The target is the carrier domain of nonribosomal peptide synthetase easA from Emericella nidulans.

Target sequence: ALSTETERRLARVWVAALNTSKEFGANAHFFRVGGDSVTAMRLVALARTAQPPILLSVSDVFKHPVLSDMANTIANSE

Starting minibinder sequence: SEELDEALDEAVEEFFRFMEFEASPEGARPSREEIERIKRIMRRIFRILLEQVDDPEIIRLLRRALRELD

Structure prediction before any mutation:
Amino acid sequence: ALSTETERRLARVWVAALNTSKEFGANAHFFRVGGDSVTAMRLVALARTAQPPILLSVSDVFKHPVLSDMANTIANSE
Amino acid sequence: SEELDEALDEAVEEFFRFMEFEASPEGARPSREEIERIKRIMRRIFRILLEQVDDPEIIRLLRRALRELD
Repeated sequence: ALSTETERRLARVWVAALNTSKEFGANAHFFRVGGDSVTAMRLVALARTAQPPILLSVSDVFKHPVLSDMANTIANSE
Repeated sequence: SEELDEALDEAVEEFFRFMEFEASPEGARPSREEIERIKRIMRRIFRILLEQVDDPEIIRLLRRALRELD
């Protein structure tokens, strides 16, 4: 289950980046649910278009591919 | 290193500028030169990331991506 607003916002961007109807929980792993290196780049680009923007670094997506971990990189950066 | 971080930032910014162009409503097909440019940008990004990641699964994913860009 998604427990923070950051996680909920990130999950919506994952849906857009992966072009999927799946719902993602906190333990979902981006590269195991259909992501690859190209869609990871798209994820970062789409996140920047959110309101307010989600400022993901490319390296954090690859280092922290689990949704809850990835969301924590955003919260710590704020 | 700070040099690798700056190189990654530059490559990522080039990628975003390319993606803004490709996301336009007019949706033009990229030229052969534009395709080769984005491939160079992505290879640079993935090579830098290989210096930063330790997870074998992610390393294999990045190496596969580099082979597919050749």

All structures here are predicted, and every effect on binding is computed from them rather than measured.

## Round 1

Q: Is a binder with the changes F15M and E57L predicted to out-bind the starting design, our first reference?

A: No, it falls short. The binder's Met15 lies against target Met41, as Phe15 does. Leu57, on binder helix 3, rests on target Phe31 and Arg32 but gives up Glu57's salt bridge to that arginine. Losing either the charge pair or the aromatic ring could explain the drop.

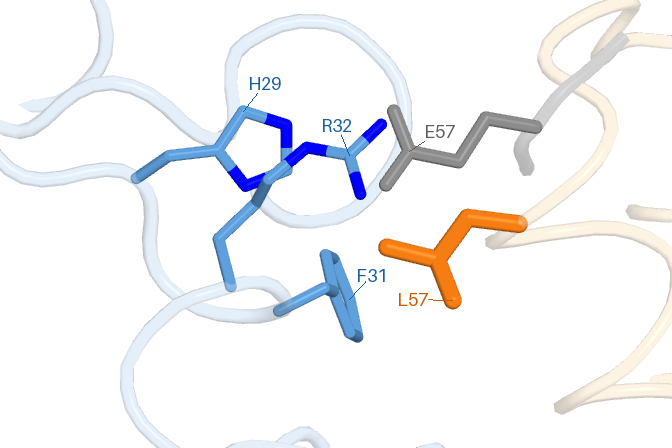
E57L beside target His29, Phe31 and Arg32, with the old side chain gray, the new one orange and target residues blue. Dashes in these pictures mark polar contacts in a single prediction; the description keeps to bonds found in a majority of the models.

## Round 2

Q: Are Q52Y and A65Q together expected to enhance or reduce affinity?

A: They are expected to reduce it. The binder's Tyr52 lies more fully against target Ser59 and Lys63, and its Gln65 hydrogen-bonds to target Ser37. However, binder helix 2 loses contacts from Met42, Phe46 and Leu49, which may outweigh the gains.

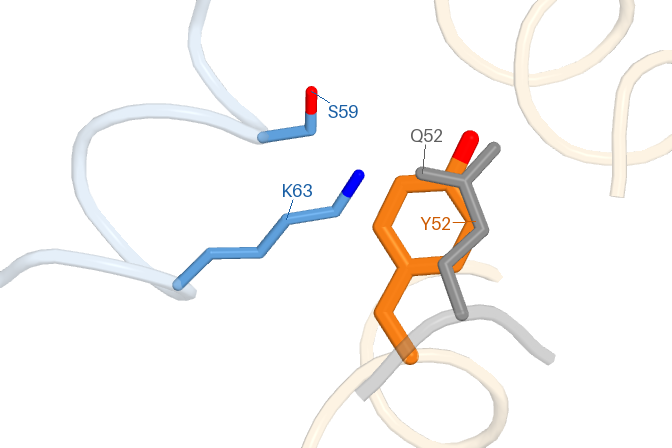
Q52Y with target Ser59 and Lys63.

## Round 3

Q: Would F16L with A65Q make a stronger or a weaker candidate for binding?

A: Neither; it is predicted to be equivalent, and the reference stays. On binder helix 1, Phe16 covers target Val44, Ala45 and Arg48, whereas the smaller Leu16 meets target Met41 and Ala45. The pose shifts, and the binder's Gln65 hydrogen-bonds to the side chain and backbone of target Ser37. Gains and losses may cancel.

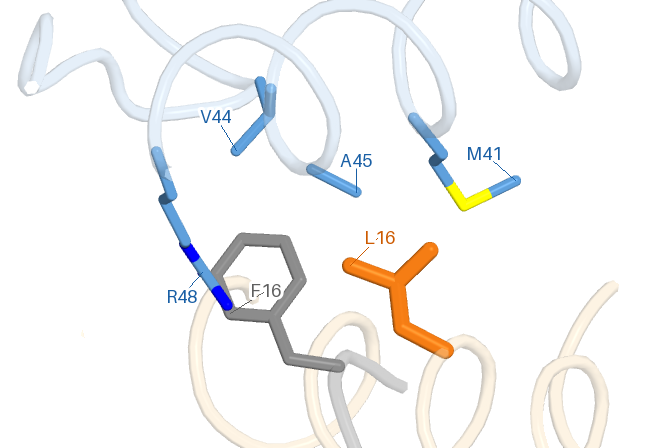
F16L with target Met41, Val44, Ala45 and Arg48.

## Round 4

Q: Can the variant with F46Q and Q52Y out-bind the reference in the predictions?

A: No, it falls far short, and no reliable complex emerges. In the reference, Phe46 on binder helix 2 sits against target Ser37 and Met41. Q52Y also appears in the milder loss of round 2, so suspicion falls on replacing that ring with a flexible, polar glutamine.

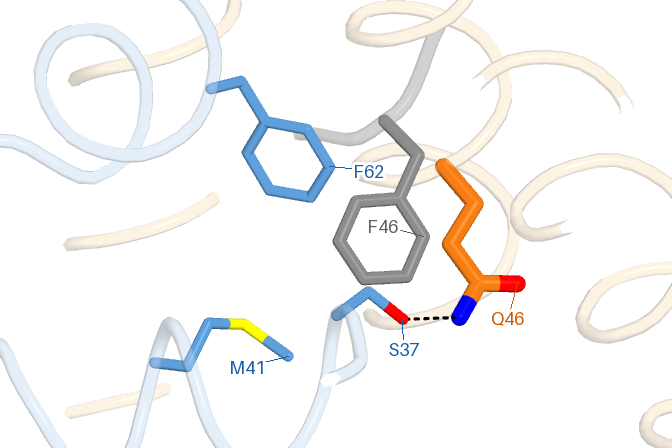
F46Q with target Ser37, Met41 and Phe62.

## Round 5

Q: Is the pair E13A and Q52E expected to be affinity-enhancing or affinity-reducing?

A: It is expected to be reducing. Binder position 13 has no lasting target contact before or after, while the binder's Glu52 gains a salt bridge to target Lys63. These contacts do not explain the loss.

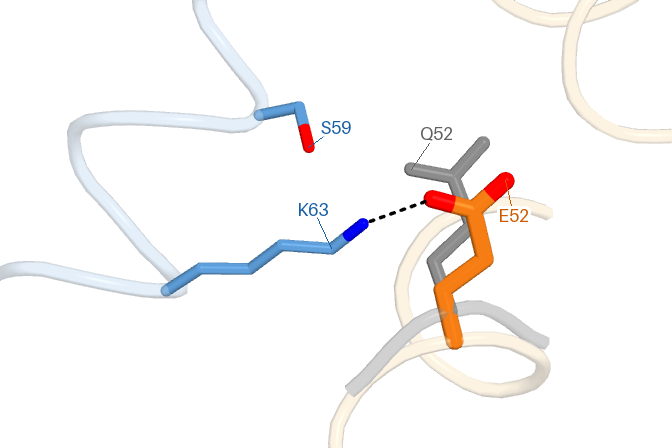
Q52E with target Ser59 and Lys63.

## Round 6

Q: Would F46L with E57Q give a stronger or a weaker binder?

A: Much weaker, by prediction, with no dependable placement on the target. Leucine keeps binder position 46 hydrophobic but lacks the ring that meets target Ser37 and Met41. The binder's neutral Gln57 cannot form a salt bridge with target Arg32. Either loss may matter.

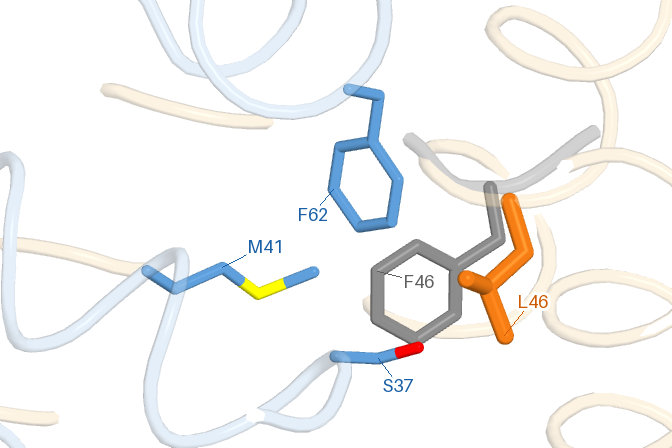
F46L with target Ser37, Met41 and Phe62.

## Round 7

Q: Is the variant with F15K and F16M predicted to out-bind the reference?

A: No, it falls well short, a large loss that leaves its binding mode uncertain. The binder's two phenylalanines cover target Met41, Val44, Ala45 and Arg48. Removing both rings and bringing a charge to this largely nonpolar patch probably undermines the packing of binder helix 1.

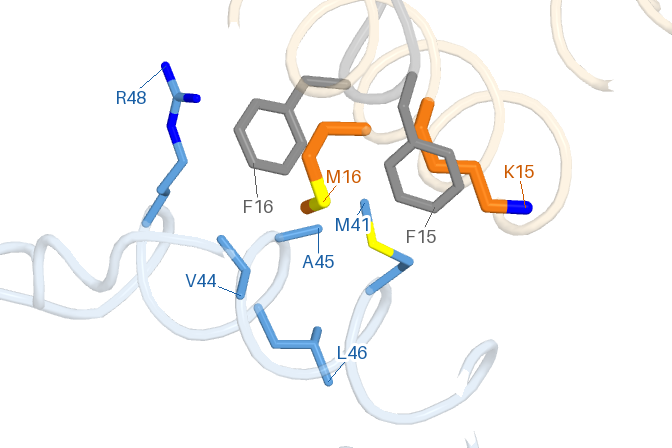
F15K and F16M laid onto the reference pose, with target Met41, Val44, Ala45, Leu46 and Arg48.

## Round 8

Q: Should we expect L8Y with I58R to raise or lower affinity?

A: We should expect a sharp fall, and the binder cannot be placed reliably. In the reference, binder Leu8 only grazes target Ser59, while binder Ile58 nestles against target Phe31 and Phe62. A charged arginine beside those rings is the likelier problem, although the bulkier tyrosine could contribute.

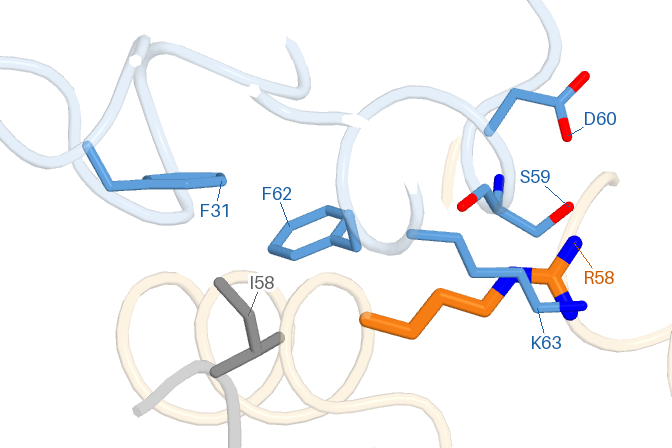
I58R laid onto the reference pose, with target Phe31, Ser59, Asp60, Phe62 and Lys63.

## Round 9

Q: Would the variant with L8A and L49K be a stronger or a weaker candidate?

A: Far weaker, the prediction suggests, with no convincing complex. Leu49 on binder helix 2 fits against target Val58, Ser59 and Phe62, a mostly hydrophobic site where lysine's charge would probably be costly to bury. The effect of shortening binder Leu8 cannot be separated out.

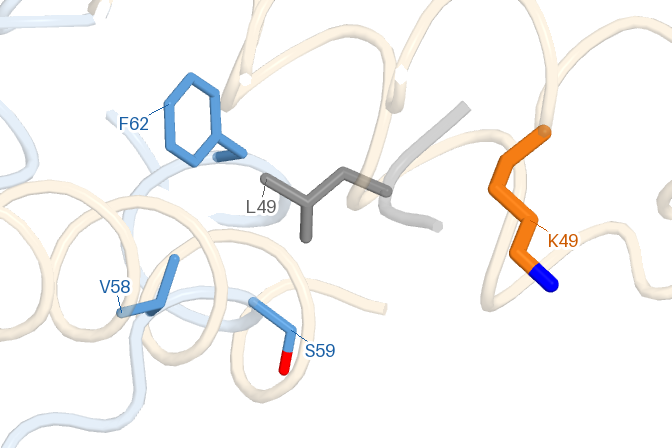
L49K laid onto the reference pose, with target Val58, Ser59 and Phe62.

## Round 10

Q: Can a design with F21W and F46Y out-bind the reference, as modelled?

A: Yes, it can, and it becomes the reference with both changes. The binder's Tyr46 keeps a ring against target Ser37 and adds a hydrogen bond to it, although binder Met42 eases off target Val38. Binder position 21 makes no steady contact either way. The new hydroxyl is thus a plausible cause, but it is not tested alone.

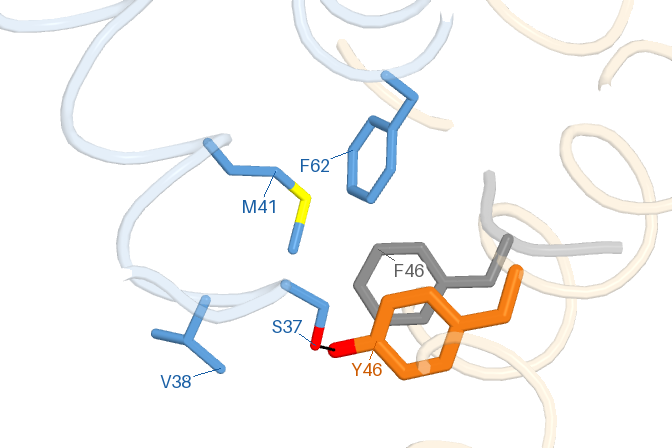
F46Y with target Ser37, Val38, Met41 and Phe62.

## Round 11

Q: Are E22D and I41L expected to enhance or reduce affinity?

A: They are expected to reduce it. Neither binder position holds a target contact before or after. Elsewhere, binder Asp9 gains a salt bridge to target Arg48 and binder Phe16 loses target Val44. The contacts offer no clear explanation.

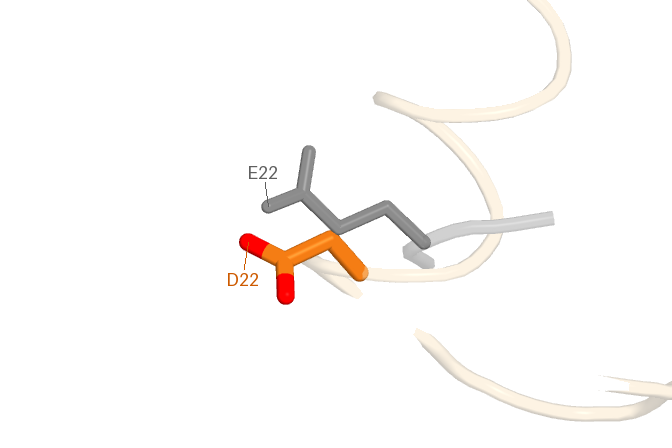
E22D, with the reference binder laid onto the new pose and no target residue near enough to draw.

## Round 12

Q: Would E22D with Q52L make a stronger or a weaker candidate?

A: Neither; the two designs are computed to be equivalent, so the reference stays. In this reference, binder Gln52 hydrogen-bonds to target Lys63, whereas Leu52 only brushes target Ser59 and Lys63. With binder position 22 making no steady contact, the tie suggests that this hydrogen bond is dispensable.

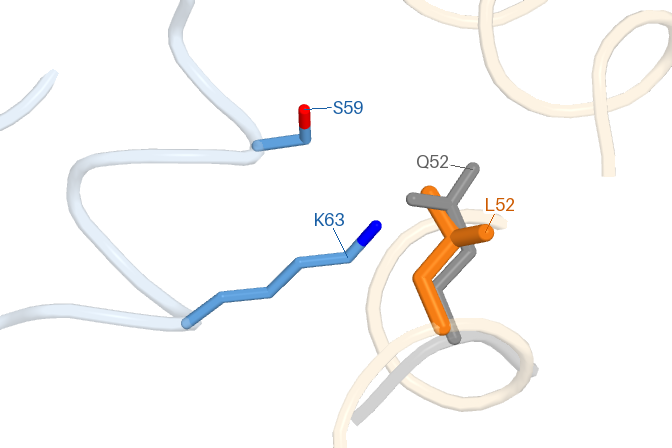
Q52L with target Ser59 and Lys63.

## Round 13

Q: Is the variant with E22D and L61I predicted to out-bind the reference?

A: No, it falls short. The binder's Asp22 forms a salt bridge with target Arg42 this time, and Ile61 on binder helix 3 keeps leucine's contact with target Phe31. Isoleucine branches nearer the backbone and may suit the helix less well, but the contacts themselves do not account for the loss.

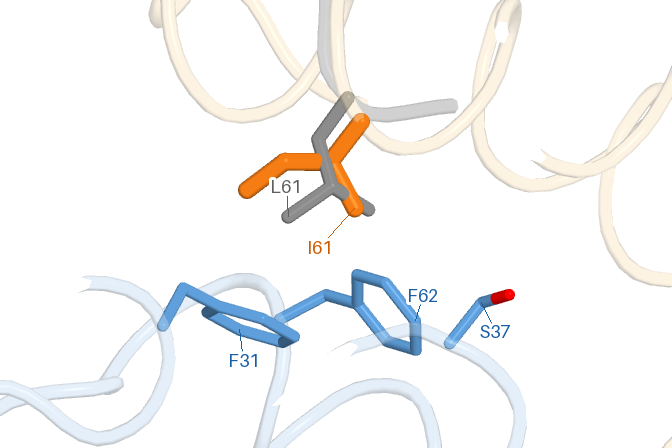
L61I with target Phe31, Ser37 and Phe62.

## Round 14

Q: Is E14V with L49V expected to be affinity-enhancing or affinity-reducing?

A: It is expected to be reducing. The binder's Val49 still meets target Ser59 and Phe62 but no longer reaches Val58, and the pose shifts. Binder position 14 has no steady contact, so the shorter side chain at 49 seems the likelier cause.

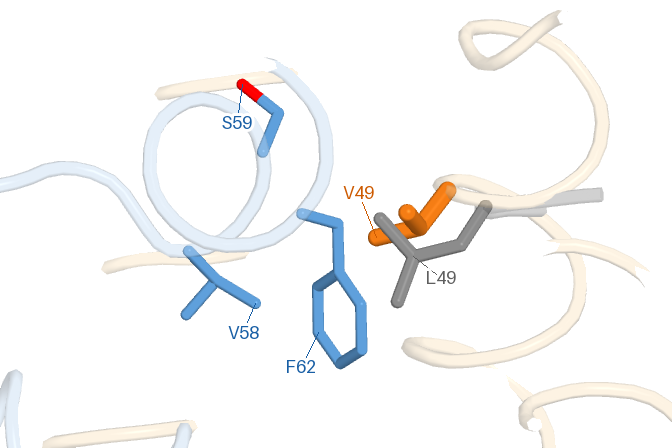
L49V with target Val58, Ser59 and Phe62.

## Round 15

Q: Would F15L with E22D give a stronger or a weaker binder?

A: Neither, by prediction, and the changes are not kept. The binder's Leu15 takes over Phe15's contact with target Met41, while its Asp22 finds no steady partner. A nonaromatic hydrophobic side chain apparently can serve at position 15.

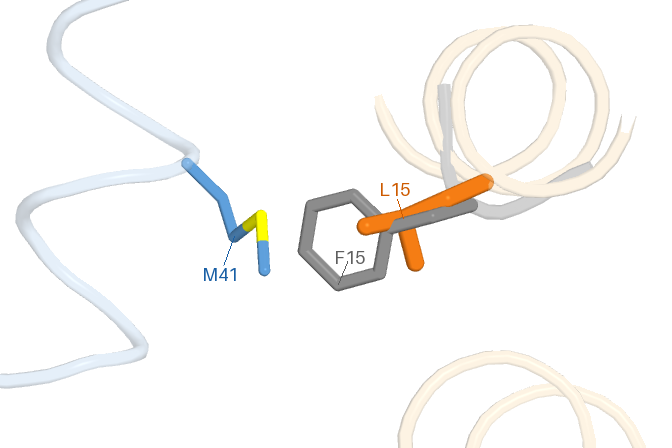
F15L with target Met41.

## Round 16

Q: Can the variant with M42Y and L61I out-bind the reference in the predictions?

A: No, it falls far short. Binder Met42 only skims target Val38, whereas Tyr42 presses on target Met41; binder Ile61 still meets target Phe31. On binder helix 1, Val12 and Phe16 lose target Val58 and Val44 respectively as other contacts form. The tyrosine may crowd the interface, though L61I could share the blame.

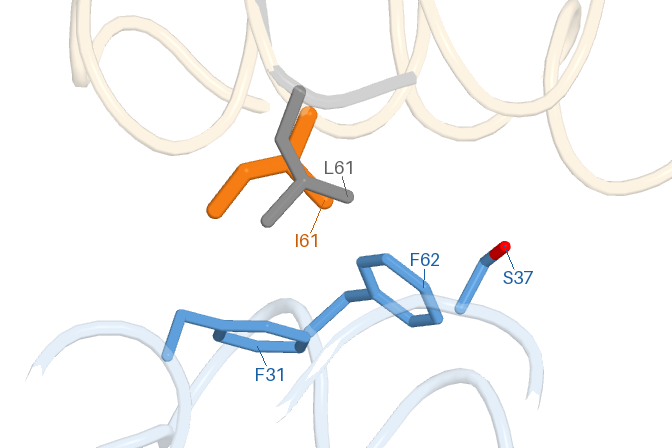
L61I with target Phe31, Ser37 and Phe62.

## Round 17

Q: Should we expect M42R with Q52L to raise or lower affinity?

A: We should expect a rise, and both changes enter the reference. The binder's Arg42 lightly touches target Ser37 and Val38, and its Leu52 gives up the hydrogen bond to target Lys63. The tie with Q52L in round 12 hints that arginine matters more, but neither change is isolated and the contacts leave the gain unexplained.

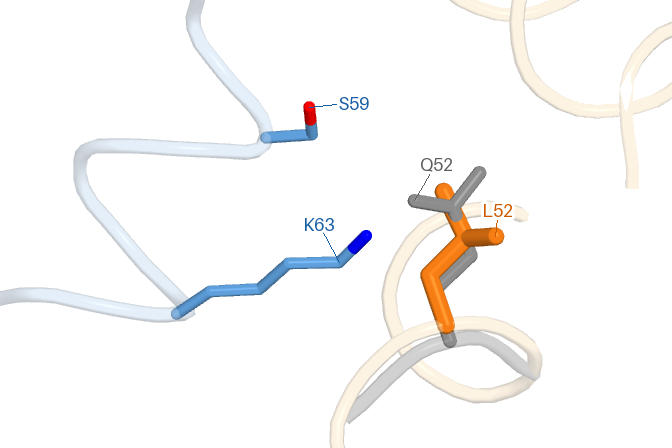
Q52L with target Ser59 and Lys63.

## Round 18

Q: Would D5E with L61I make a stronger or a weaker candidate?

A: Neither; it is modelled as equivalent, and the reference stays. On binder helix 1, Asp5 has no steady contact, but the longer Glu5 hydrogen-bonds to target Ser59 and forms a salt bridge with target Lys63. Binder Ile61 keeps target Phe31. The new polar contacts may add little, or may offset a cost of isoleucine.

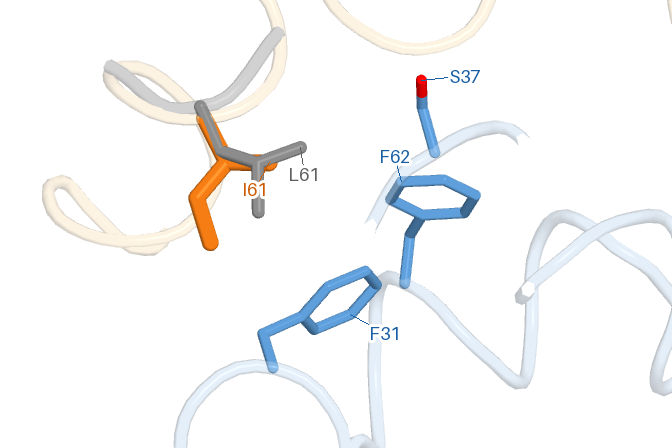
L61I with target Phe31, Ser37 and Phe62.

## Round 19

Q: Is the variant with D5E and A65G predicted to out-bind the reference?

A: No, it falls short. The binder's Glu5 again reaches target Ser59 and Lys63, while its Gly65 loses alanine's light touch on target Ser37. Glycine tends to destabilize helices, so a loosened binder helix 3 is one possible reason.

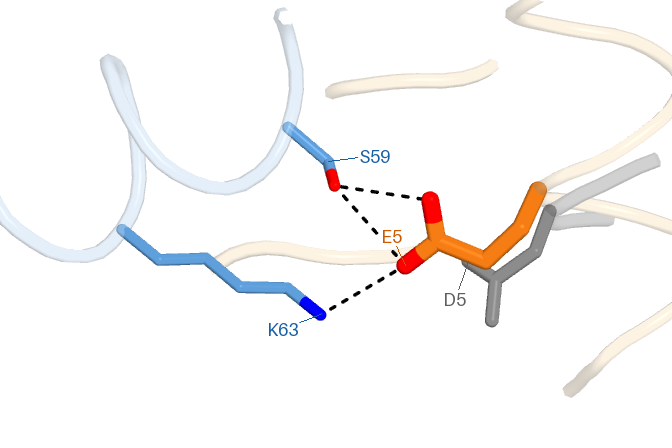
D5E with target Ser59 and Lys63.

## What this target wants

The best design is that of round 17. It carries F21W, M42R, F46Y and Q52L and is predicted to bind far better than the start, with a confidently modelled interface.

Final sequence: SEELDEALDEAVEEFFRFMEWEASPEGARPSREEIERIKRIRRRIYRILLELVDDPEIIRLLRRALRELD

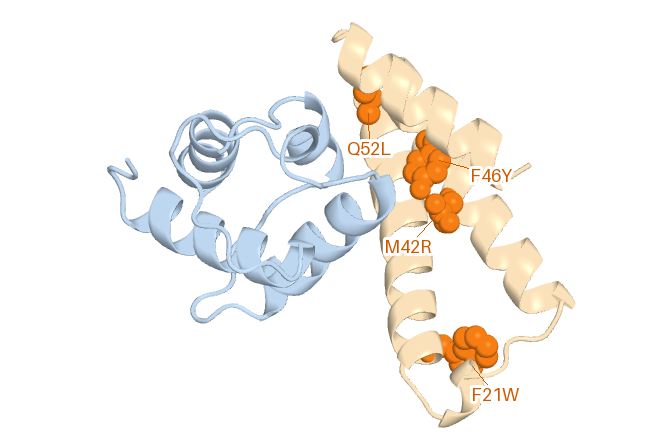
The final complex, with the target pale blue, the binder pale orange and side chains that differ from the start as orange spheres.

The predictions favor a hydrophobic face spread over three binder helices. On helix 1, Val12 meets target Val58, while binder Phe15 and Phe16 cover target Met41, Val44, Ala45 and Arg48; leucine appears tolerable in place of either ring. On helix 2, Ile45 meets target Met41, and binder Leu49 has the reach to span target Val58, Ser59 and Phe62. Binder position 46 seems to need an aromatic ring, ideally tyrosine with its hydrogen bond to target Ser37. On helix 3, aliphatic Ile58, Leu61 and Leu62 cover target Phe31 and Phe62.

Around this core, the favored design pairs binder Glu57 with target Arg32 and binder Glu13 with target Arg48, and carries Arg42 and Leu52 in only light contact. Added salt bridges to target Lys63 come with no predicted gain.

The predictions argue against positive charges at binder positions 15, 49 and 58, loss of the ring at 46, tyrosine at 42, a shorter side chain at 49 and glycine at 65. Each of these appears only alongside another change, so the warnings remain inferences.